A binder for this site has to cover exposed hydrophobic side chains while accommodating the polar and charged groups scattered among them. Burying a leucine or valine is usually favorable, but burying an amide or carboxylate without a partner carries a cost. The target is a tetratricopeptide repeat protein from Methanobrevibacter, possibly a single domain of it, and the binder is a 73-residue miniprotein with two helices. All structures and binding effects described here, however believable, are computed and not measured.

Target sequence: MKIDNELTKEKLIKKLSYWYDNSFFDKVIDKVLEIPKEKRDYETVSYLIRAYNSVNRFQSAIKELDSIKQKGESDPYWHFRLGYAYLNIENFEDALKEYETAHSLDKNDRTIKHHFEVLKVNLFLGKNFLEDEENT

Starting binder: MLTEEQRRRQEELRRGSNRPPRRFLRDSIRVYRKLMKMLENSSDPEERRRLRRLLELVEENMKIIEKLMELLV

In silico complex, binder last:
């Protein structure tokens, strides 16, 4: 039983990784949702979150991020994925907060750093140069 | 040689053209053009210097955005 669970988990992650890397996000979602909720670990739910974000299901991603918050709050990528979802539903304040936290947890991650910098610069540019153009 | 499923995925990504980071690139290009016009109409040396620094900021931001976009579409 225990050995079968370890082999099943390893095969599951291998399959989710393959589907995610080849952009078969619906297969990732369908597979994870087949798993009983109480048996979904952090890594499995993280694949679900990544797939939701990839198919523009941002509210679903936020819900699943909340479900793993206890472990996620110390993971830079948990914050980054939450910030990405907030950004895409135009909650810029919370997106900036989460990207800042992600960056503070891993200052050497260039993906996180670049997303954070771009968000800060584009909010500045929008506020200072583009607000009046939204009238038409 | 893309598969049919890979082509559908790329089409879905292209339909997201108003999403960040593509939205940010579009906005940055609009700001760049606006700053160029302001520079063309300015005769104040201090204002011209500030505008050039802003243009550099926008250009660097656009380069970062392009790196964050996967394969350019």
């Amino acid at each position: 039983m225990k050995i079968d669970n370890e082999l099943t988990k390893e095969k599951l992650i291998k399959k989710l990784s393959y589907w995610y890397d080849n952009s078969f996000f619906d297969k990732v979602i369908d597979k994870v949702l087949e798993i009983p909720k109480e048996k979904r670990d952090y890594e499995t739910v993280s694949y679900l979150i990544r797939a939701y974000n990839s198919v523009n299901r941002f509210q679903s991603a936020i819900k699943e991020l909340d479900s793993i918050k206890q472990k996620g709050e110390s993971d830079p990528y948990w914050h980054f994925r939450l910030g990405y979802a907030y950004l895409n539903i135009e909650n810029f304040e919370d997106a900036l907060k989460e990207y800042e936290t992600a960056h503070s947890l891993d200052k050497n991650d260039r993906t996180i750093k670049h997303h954070f910098e771009v968000l800060k610069v584009n909010l500045f540019l929008g506020k200072n140069f583009l607000e009046d153009e939204e009238n038409t | 040689m893309l598969t049919e499923e890979q082509r559908r995925r790329q089409e879905e990504l292209r339909r997201g053209s108003n999403r960040p980071p593509r939205r940010f690139l579009r906005d940055s290009i609009r700001v760049y053009r606006k700053l160029m016009k302001m520079l063309e109409n300015s005769s104040d040396p201090e204002e011209r210097r500030r505008l050039r620094r802003l243009l550099e900021l926008v250009e660097e931001n656009m380069k970062i955005i392009e790196k964050l976009m996967e394969l350019l579409v």

The binder's first helix runs past target L87, V118, L119, N122, L125, F129 and L130, and forms salt bridges to target E90 and E133. Its second helix lies along the target stretch from H114 to L125. Every mutation is made in the binder, and each design is compared with the current lead, which begins as the starting sequence.

## Design 1: R23K and R30K

With R23K and R30K together, predicted affinity decreases. Both arginines sit on the first helix, where R23 pairs with target E90, and R30 pairs with target E133 while resting on L130. K23 finds no lasting partner and K30 keeps only the L130 contact, although binder R9 picks up a salt bridge to target D26. Lysine preserves the charge but lacks arginine's reach and broad hydrogen-bonding head, which may explain the lost pairings. Neither mutation can be blamed individually.

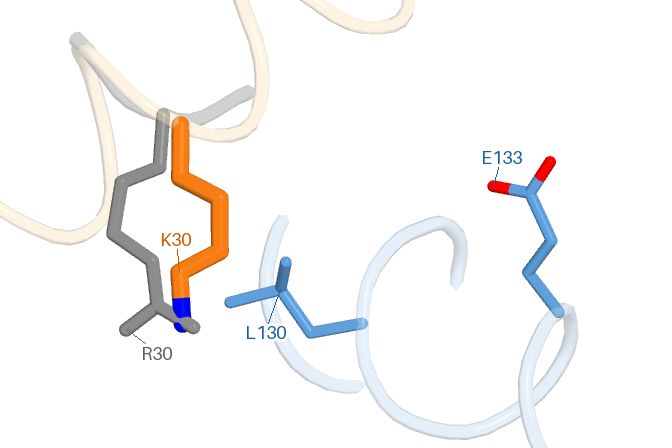
R30K near target L130 and E133, with the old side chain in gray, the new one in orange and target residues in blue. Throughout, dashed lines are the polar contacts of just the one model drawn; the discussion ignores those that don't recur across predictions.

## Design 2: V58I and N61Q

Combining V58I and N61Q makes the binder much less likely to bind, by the model. In the lead's second helix, V58 lies against target L125, while N61 touches target V121 and hydrogen-bonds to N122. The mutant has no reliable predicted placement. Each mutation adds just one carbon, so this part of the interface may have little spare room, though either change could be responsible.

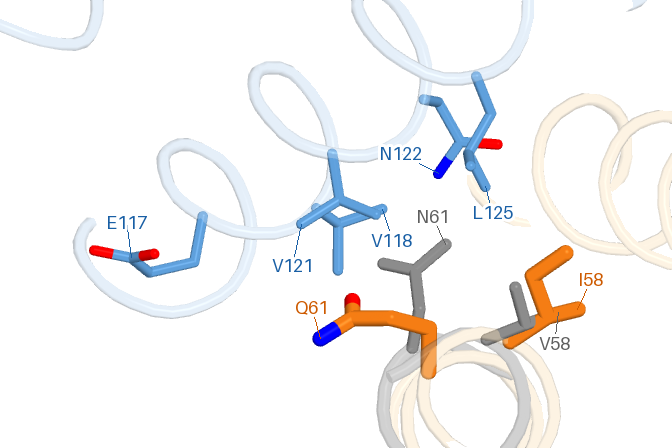
N61Q and V58I beside target E117, V118, V121, N122 and L125.

## Design 3: R9W and S28R

The pair R9W and S28R comes out far behind in the prediction. The original first-helix residues both make hydrogen bonds, R9 to target S23 and S28 to target N122. The model cannot dock the mutant with confidence. A long arginine could be hard to fit where a small serine meets the target, but the tryptophan's effect cannot be separated from it.

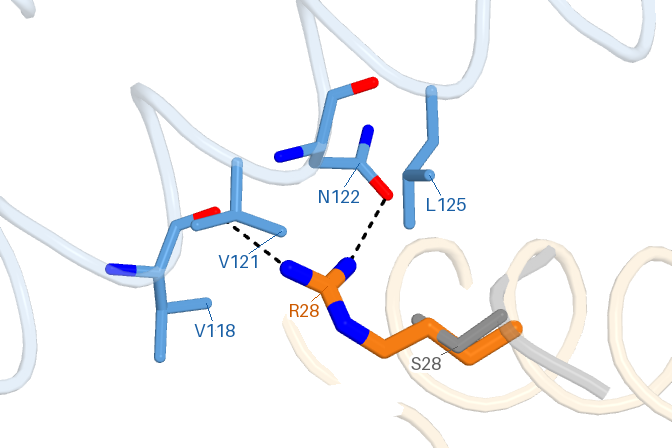
S28R among target V118, V121, N122 and L125.

## Design 4: R23E and L54Q

R23E with L54Q is expected to hurt considerably. Binder E23 loses the salt bridge to target E90, and a like charge could repel that residue. On the second helix, L54 only grazes target F124 and F129, and Q54 grazes F129 alone. The whole binder shifts, taking its R30 off target L130 and its L57 off target V121. Charge reversal is a plausible cause, but so is replacing a leucine that may help hold the binder's helices together.

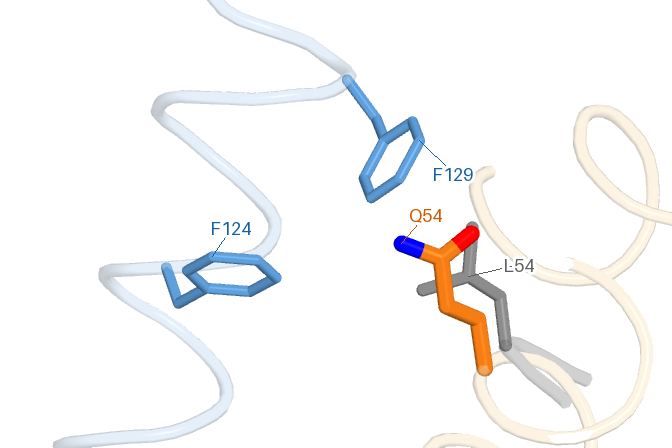
L54Q near target F124 and F129.

## Design 5: N61F

Predicted affinity decreases sharply with N61F alone. Binder N61 fits against target V121 and offers its amide to target N122, whereas the mutant yields no dependable complex. Phenylalanine is much larger and its ring cannot replace that hydrogen bond. Together with design 2, this suggests that the position needs a compact polar residue despite its hydrophobic surroundings.

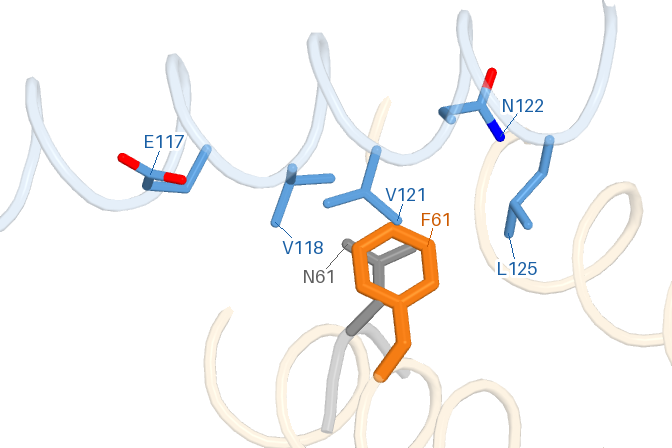
N61F beside target E117, V118, V121, N122 and L125.

## Design 6: E5M

E5M leaves predicted affinity essentially unchanged. Near the start of the first helix, binder E5 rests against target F24, and the methionine makes no persistent contact. This outlying interaction appears to contribute little, and the lead is still the starting sequence.

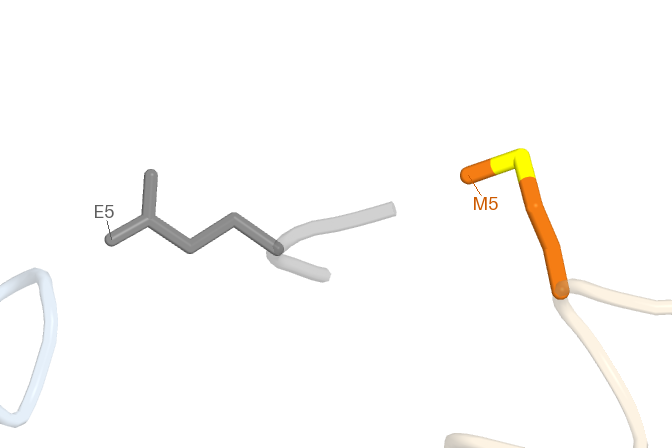
E5M with the old binder overlaid on the new pose, where no target residue is near enough to be drawn.

## Design 7: K34A

With K34A, the design is far less likely to bind, by the model. From the first helix, K34 hydrogen-bonds to the backbone of target F129 and forms a salt bridge with target E133. Alanine can do neither, and no convincing bound arrangement emerges. The lysine probably anchors this end of the interface, its positive charge suiting both a backbone carbonyl and a nearby carboxylate.

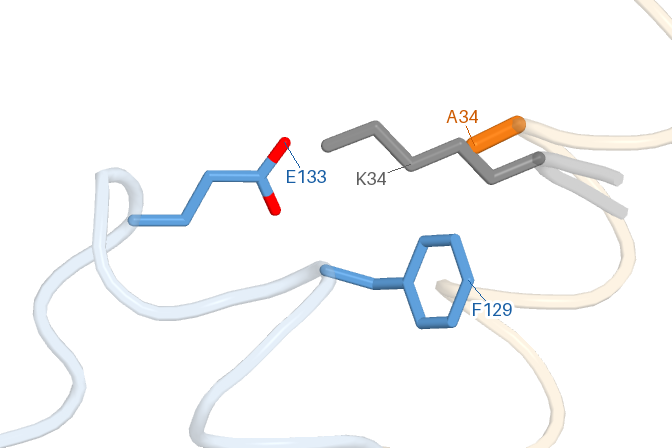
K34A near target F129 and E133.

## Design 8: L68I

L68I comes out ahead in the prediction. Late in the second helix, leucine and isoleucine both lie against target H114, H115 and V118, so the contacts alone do not explain the gain. Moving the side chain's branch closer to the backbone may give a snugger fit with the same size and hydrophobicity. L68I is carried forward in the new lead.

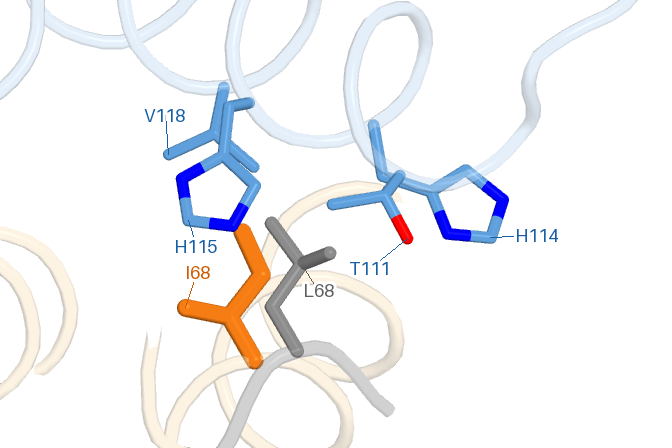
L68I beside target T111, H114, H115 and V118.

## Design 9: R23Y

Adding R23Y to the current lead is expected to hurt a great deal. The salt bridge to target E90 disappears, and the tyrosine merely brushes target L87 and F92.

The binder also moves. The backbones of its G16 and N18 gain hydrogen bonds to target Y84 and H115, respectively, and its P21 meets target L87. Meanwhile, binder P20 leaves target L87 and N88, and binder S28 loses its hydrogen bond to target N122. The new contacts apparently fail to make up for those given up.

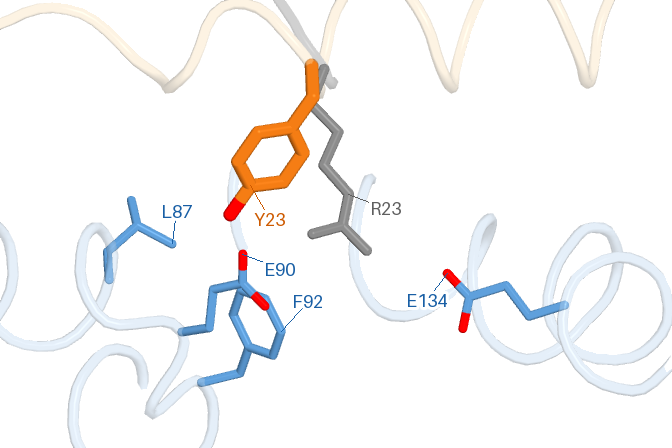
R23Y near target L87, E90, F92 and E134.

## Design 10: P21F and L72K

When P21F and L72K are introduced together, predicted affinity increases. Neither original residue has a steady hold on the target. Now F21, on the first helix, settles against target L87 and H115, and K72, at the end of the second, hydrogen-bonds to target Y84. The backbone of binder L13 also gains a hydrogen bond to target N56.

An aromatic ring suits a surface of leucine and histidine, and a flexible lysine can reach a tyrosine hydroxyl, but the credit cannot be divided between them. Binder R23 loses its salt bridge to target E90 here, so that pairing is not indispensable. Both mutations join L68I in the lead.

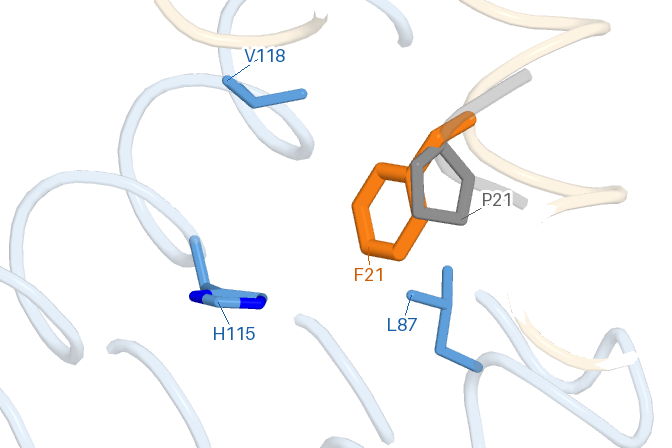
P21F beside target L87, H115 and V118.

## Design 11: V73P

V73P comes out about level with the current lead in the prediction. This last binder residue lies beyond the second helix, where valine has no stable contact and proline leans on target Y84. A contact from a potentially mobile chain end may be worth little, and the mutation is not kept.

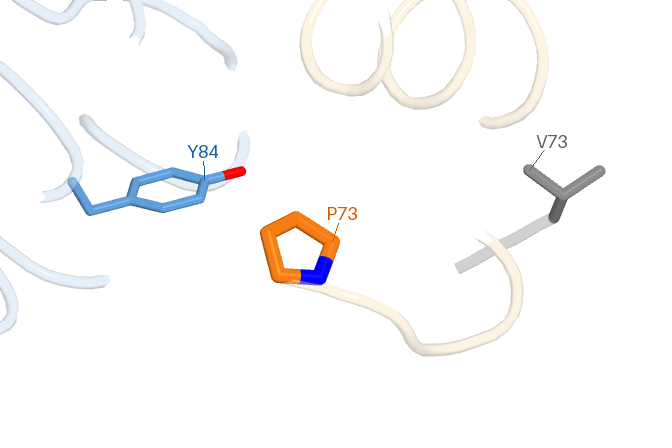
V73P near target Y84, with the old binder overlaid on the new pose.

## Design 12: F24N

F24N causes a large decrease in predicted affinity. Binder F24, on the first helix, nestles among target L87, V118, L119 and N122, and its backbone hydrogen-bonds to N122. Asparagine keeps the backbone bond and still touches N122, but loses the hydrophobic partners. This points to the ring's coverage of the nonpolar patch as the important contribution.

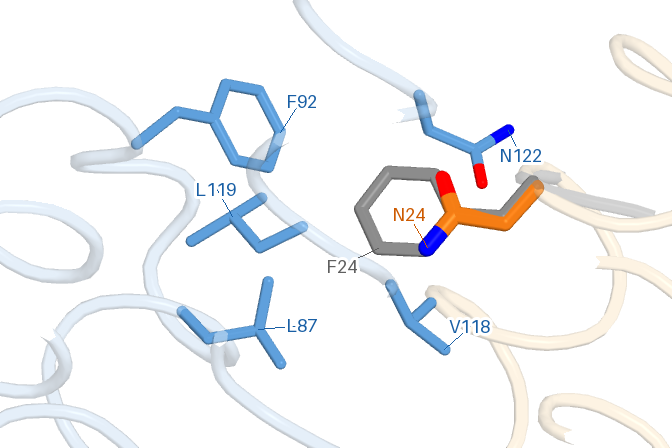
F24N among target L87, F92, V118, L119 and N122.

## Design 13: K67W

K67W is expected to make no real difference. On the second helix, lysine only just reaches target H114, while tryptophan makes fuller contact with it. An aromatic ring is a reasonable partner for histidine, but at this edge of the site it may remain too exposed to add much. The lead retains K67.

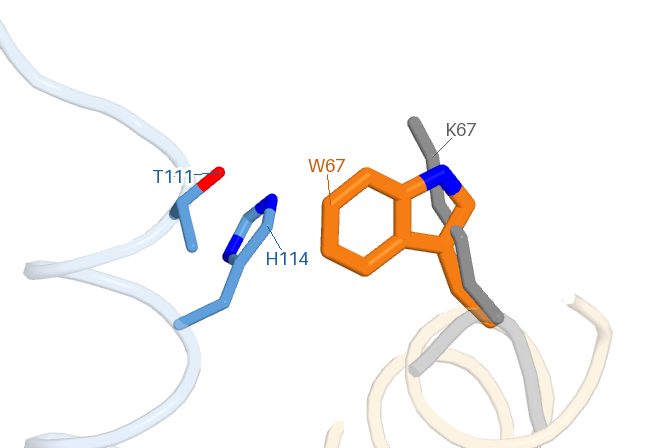
K67W near target T111 and H114.

## Design 14: I64T and K67W

With I64T and K67W combined, the binder is about as likely to bind as the lead, by the model. Binder T64 touches target H114 and V118 just as I64 does, and W67 now lies against target T111 as well as H114. Threonine shares isoleucine's branching near the backbone, which may preserve the fit. Neither mutation is adopted.

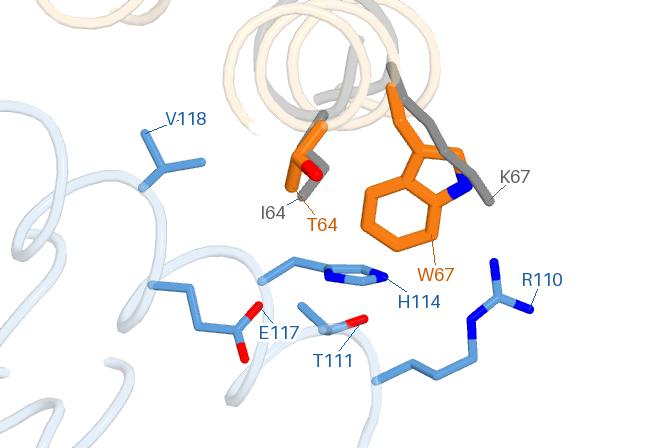
I64T and K67W near target R110, T111, H114, E117 and V118.

## Design 15: S28D and M36E

Predicted affinity holds roughly steady with S28D and M36E, both on the first helix. Binder D28 maintains serine's hydrogen bond to target N122, and position 36 makes no regular target contact as either methionine or glutamate. Set beside design 3, this suggests that position 28 accepts a short polar side chain, even a charged one. The lead stays as it is.

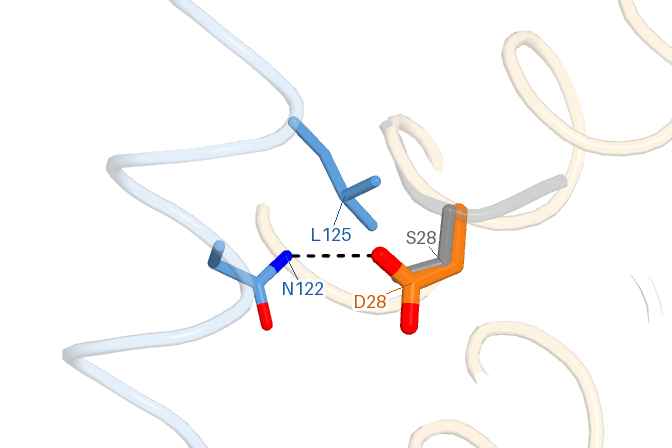
S28D beside target N122 and L125.

## Design 16: F24R

F24R falls far behind the lead in the prediction. It removes the binder ring that covers target L87, V118 and L119, and the model no longer settles on a trustworthy complex. Arginine has the bulk that asparagine lacks, but brings a charge to a largely nonpolar patch. Both results fit a need for hydrophobic surface here.

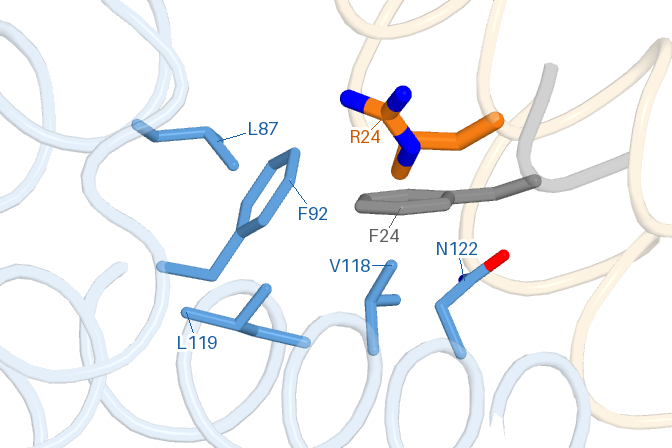
F24R among target L87, F92, V118, L119 and N122.

## Design 17: I64T

On its own, I64T is expected to be about neutral. The threonine again keeps the contacts with target H114 and V118. Its tolerance in design 14 therefore does not seem to depend on the tryptophan, but with no predicted gain, the lead keeps I64.

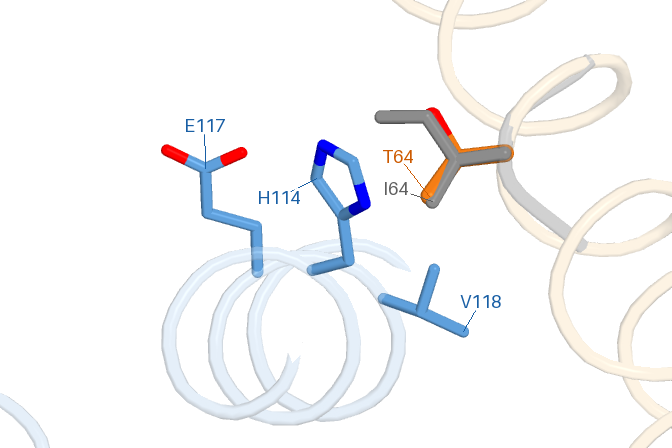
I64T beside target H114, E117 and V118.

## Design 18: L57D

L57D leaves the design roughly even with the lead in the prediction. The second-helix leucine rests on target V121, and aspartate gives up that contact. Binder P20 also comes away from target N88. Position 57 may be exposed enough for a carboxylate to stay in water, so losing its hydrophobic contact costs little. The mutation is not carried forward.

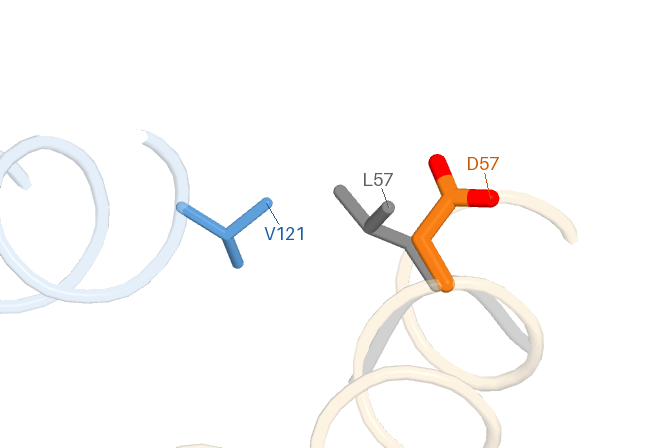
L57D near target V121.

## What this target wants from a binder

The best design overall is design 10, which carries P21F, L68I and L72K. It comes out far ahead of the starting binder in the prediction, with a confidently modelled interface.

Final binder: MLTEEQRRRQEELRRGSNRPFRRFLRDSIRVYRKLMKMLENSSDPEERRRLRRLLELVEENMKIIEKIMELKV

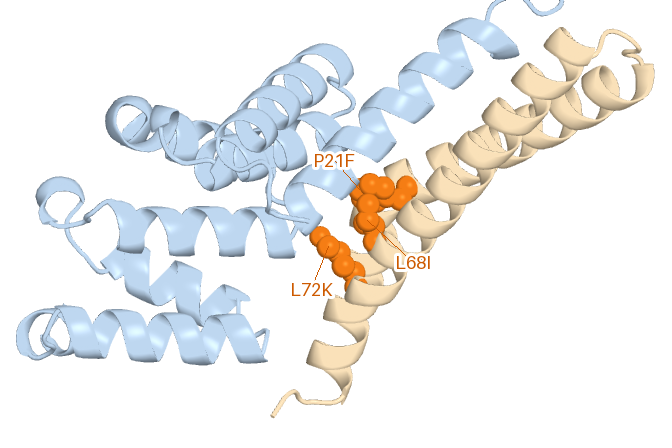
The final complex, with the target in pale blue, the binder in pale orange and side chains that differ from the start as orange spheres.

The predictions favor a large hydrophobic ring at binder position 24, covering target L87, V118 and L119, and a lysine at 34 to engage the target's F129 backbone and E133. Around target N122 they favor compact hydrogen-bonding residues: asparagine at binder position 61, and serine or aspartate at 28. Isoleucine is preferred to leucine at 68, and F21 and K72 are favored as a pair that extends the interface at target L87, H115 and Y84. Binder V31, L35 and I65 supply further hydrophobic contacts, though their importance is untested.

The model argues against polar or charged replacements at binder position 24, against shortening K34 to alanine, and against added bulk at 61 and possibly 28 and 58. Arginine remains the safest choice at 23, since every design replacing it falls behind, even though binder R19 pairs with target E90 in the final complex. Positions 5, 36, 57, 64, 67 and 73 tolerate the substitutions tried, but none of those brings a clear predicted gain, even when it adds a contact.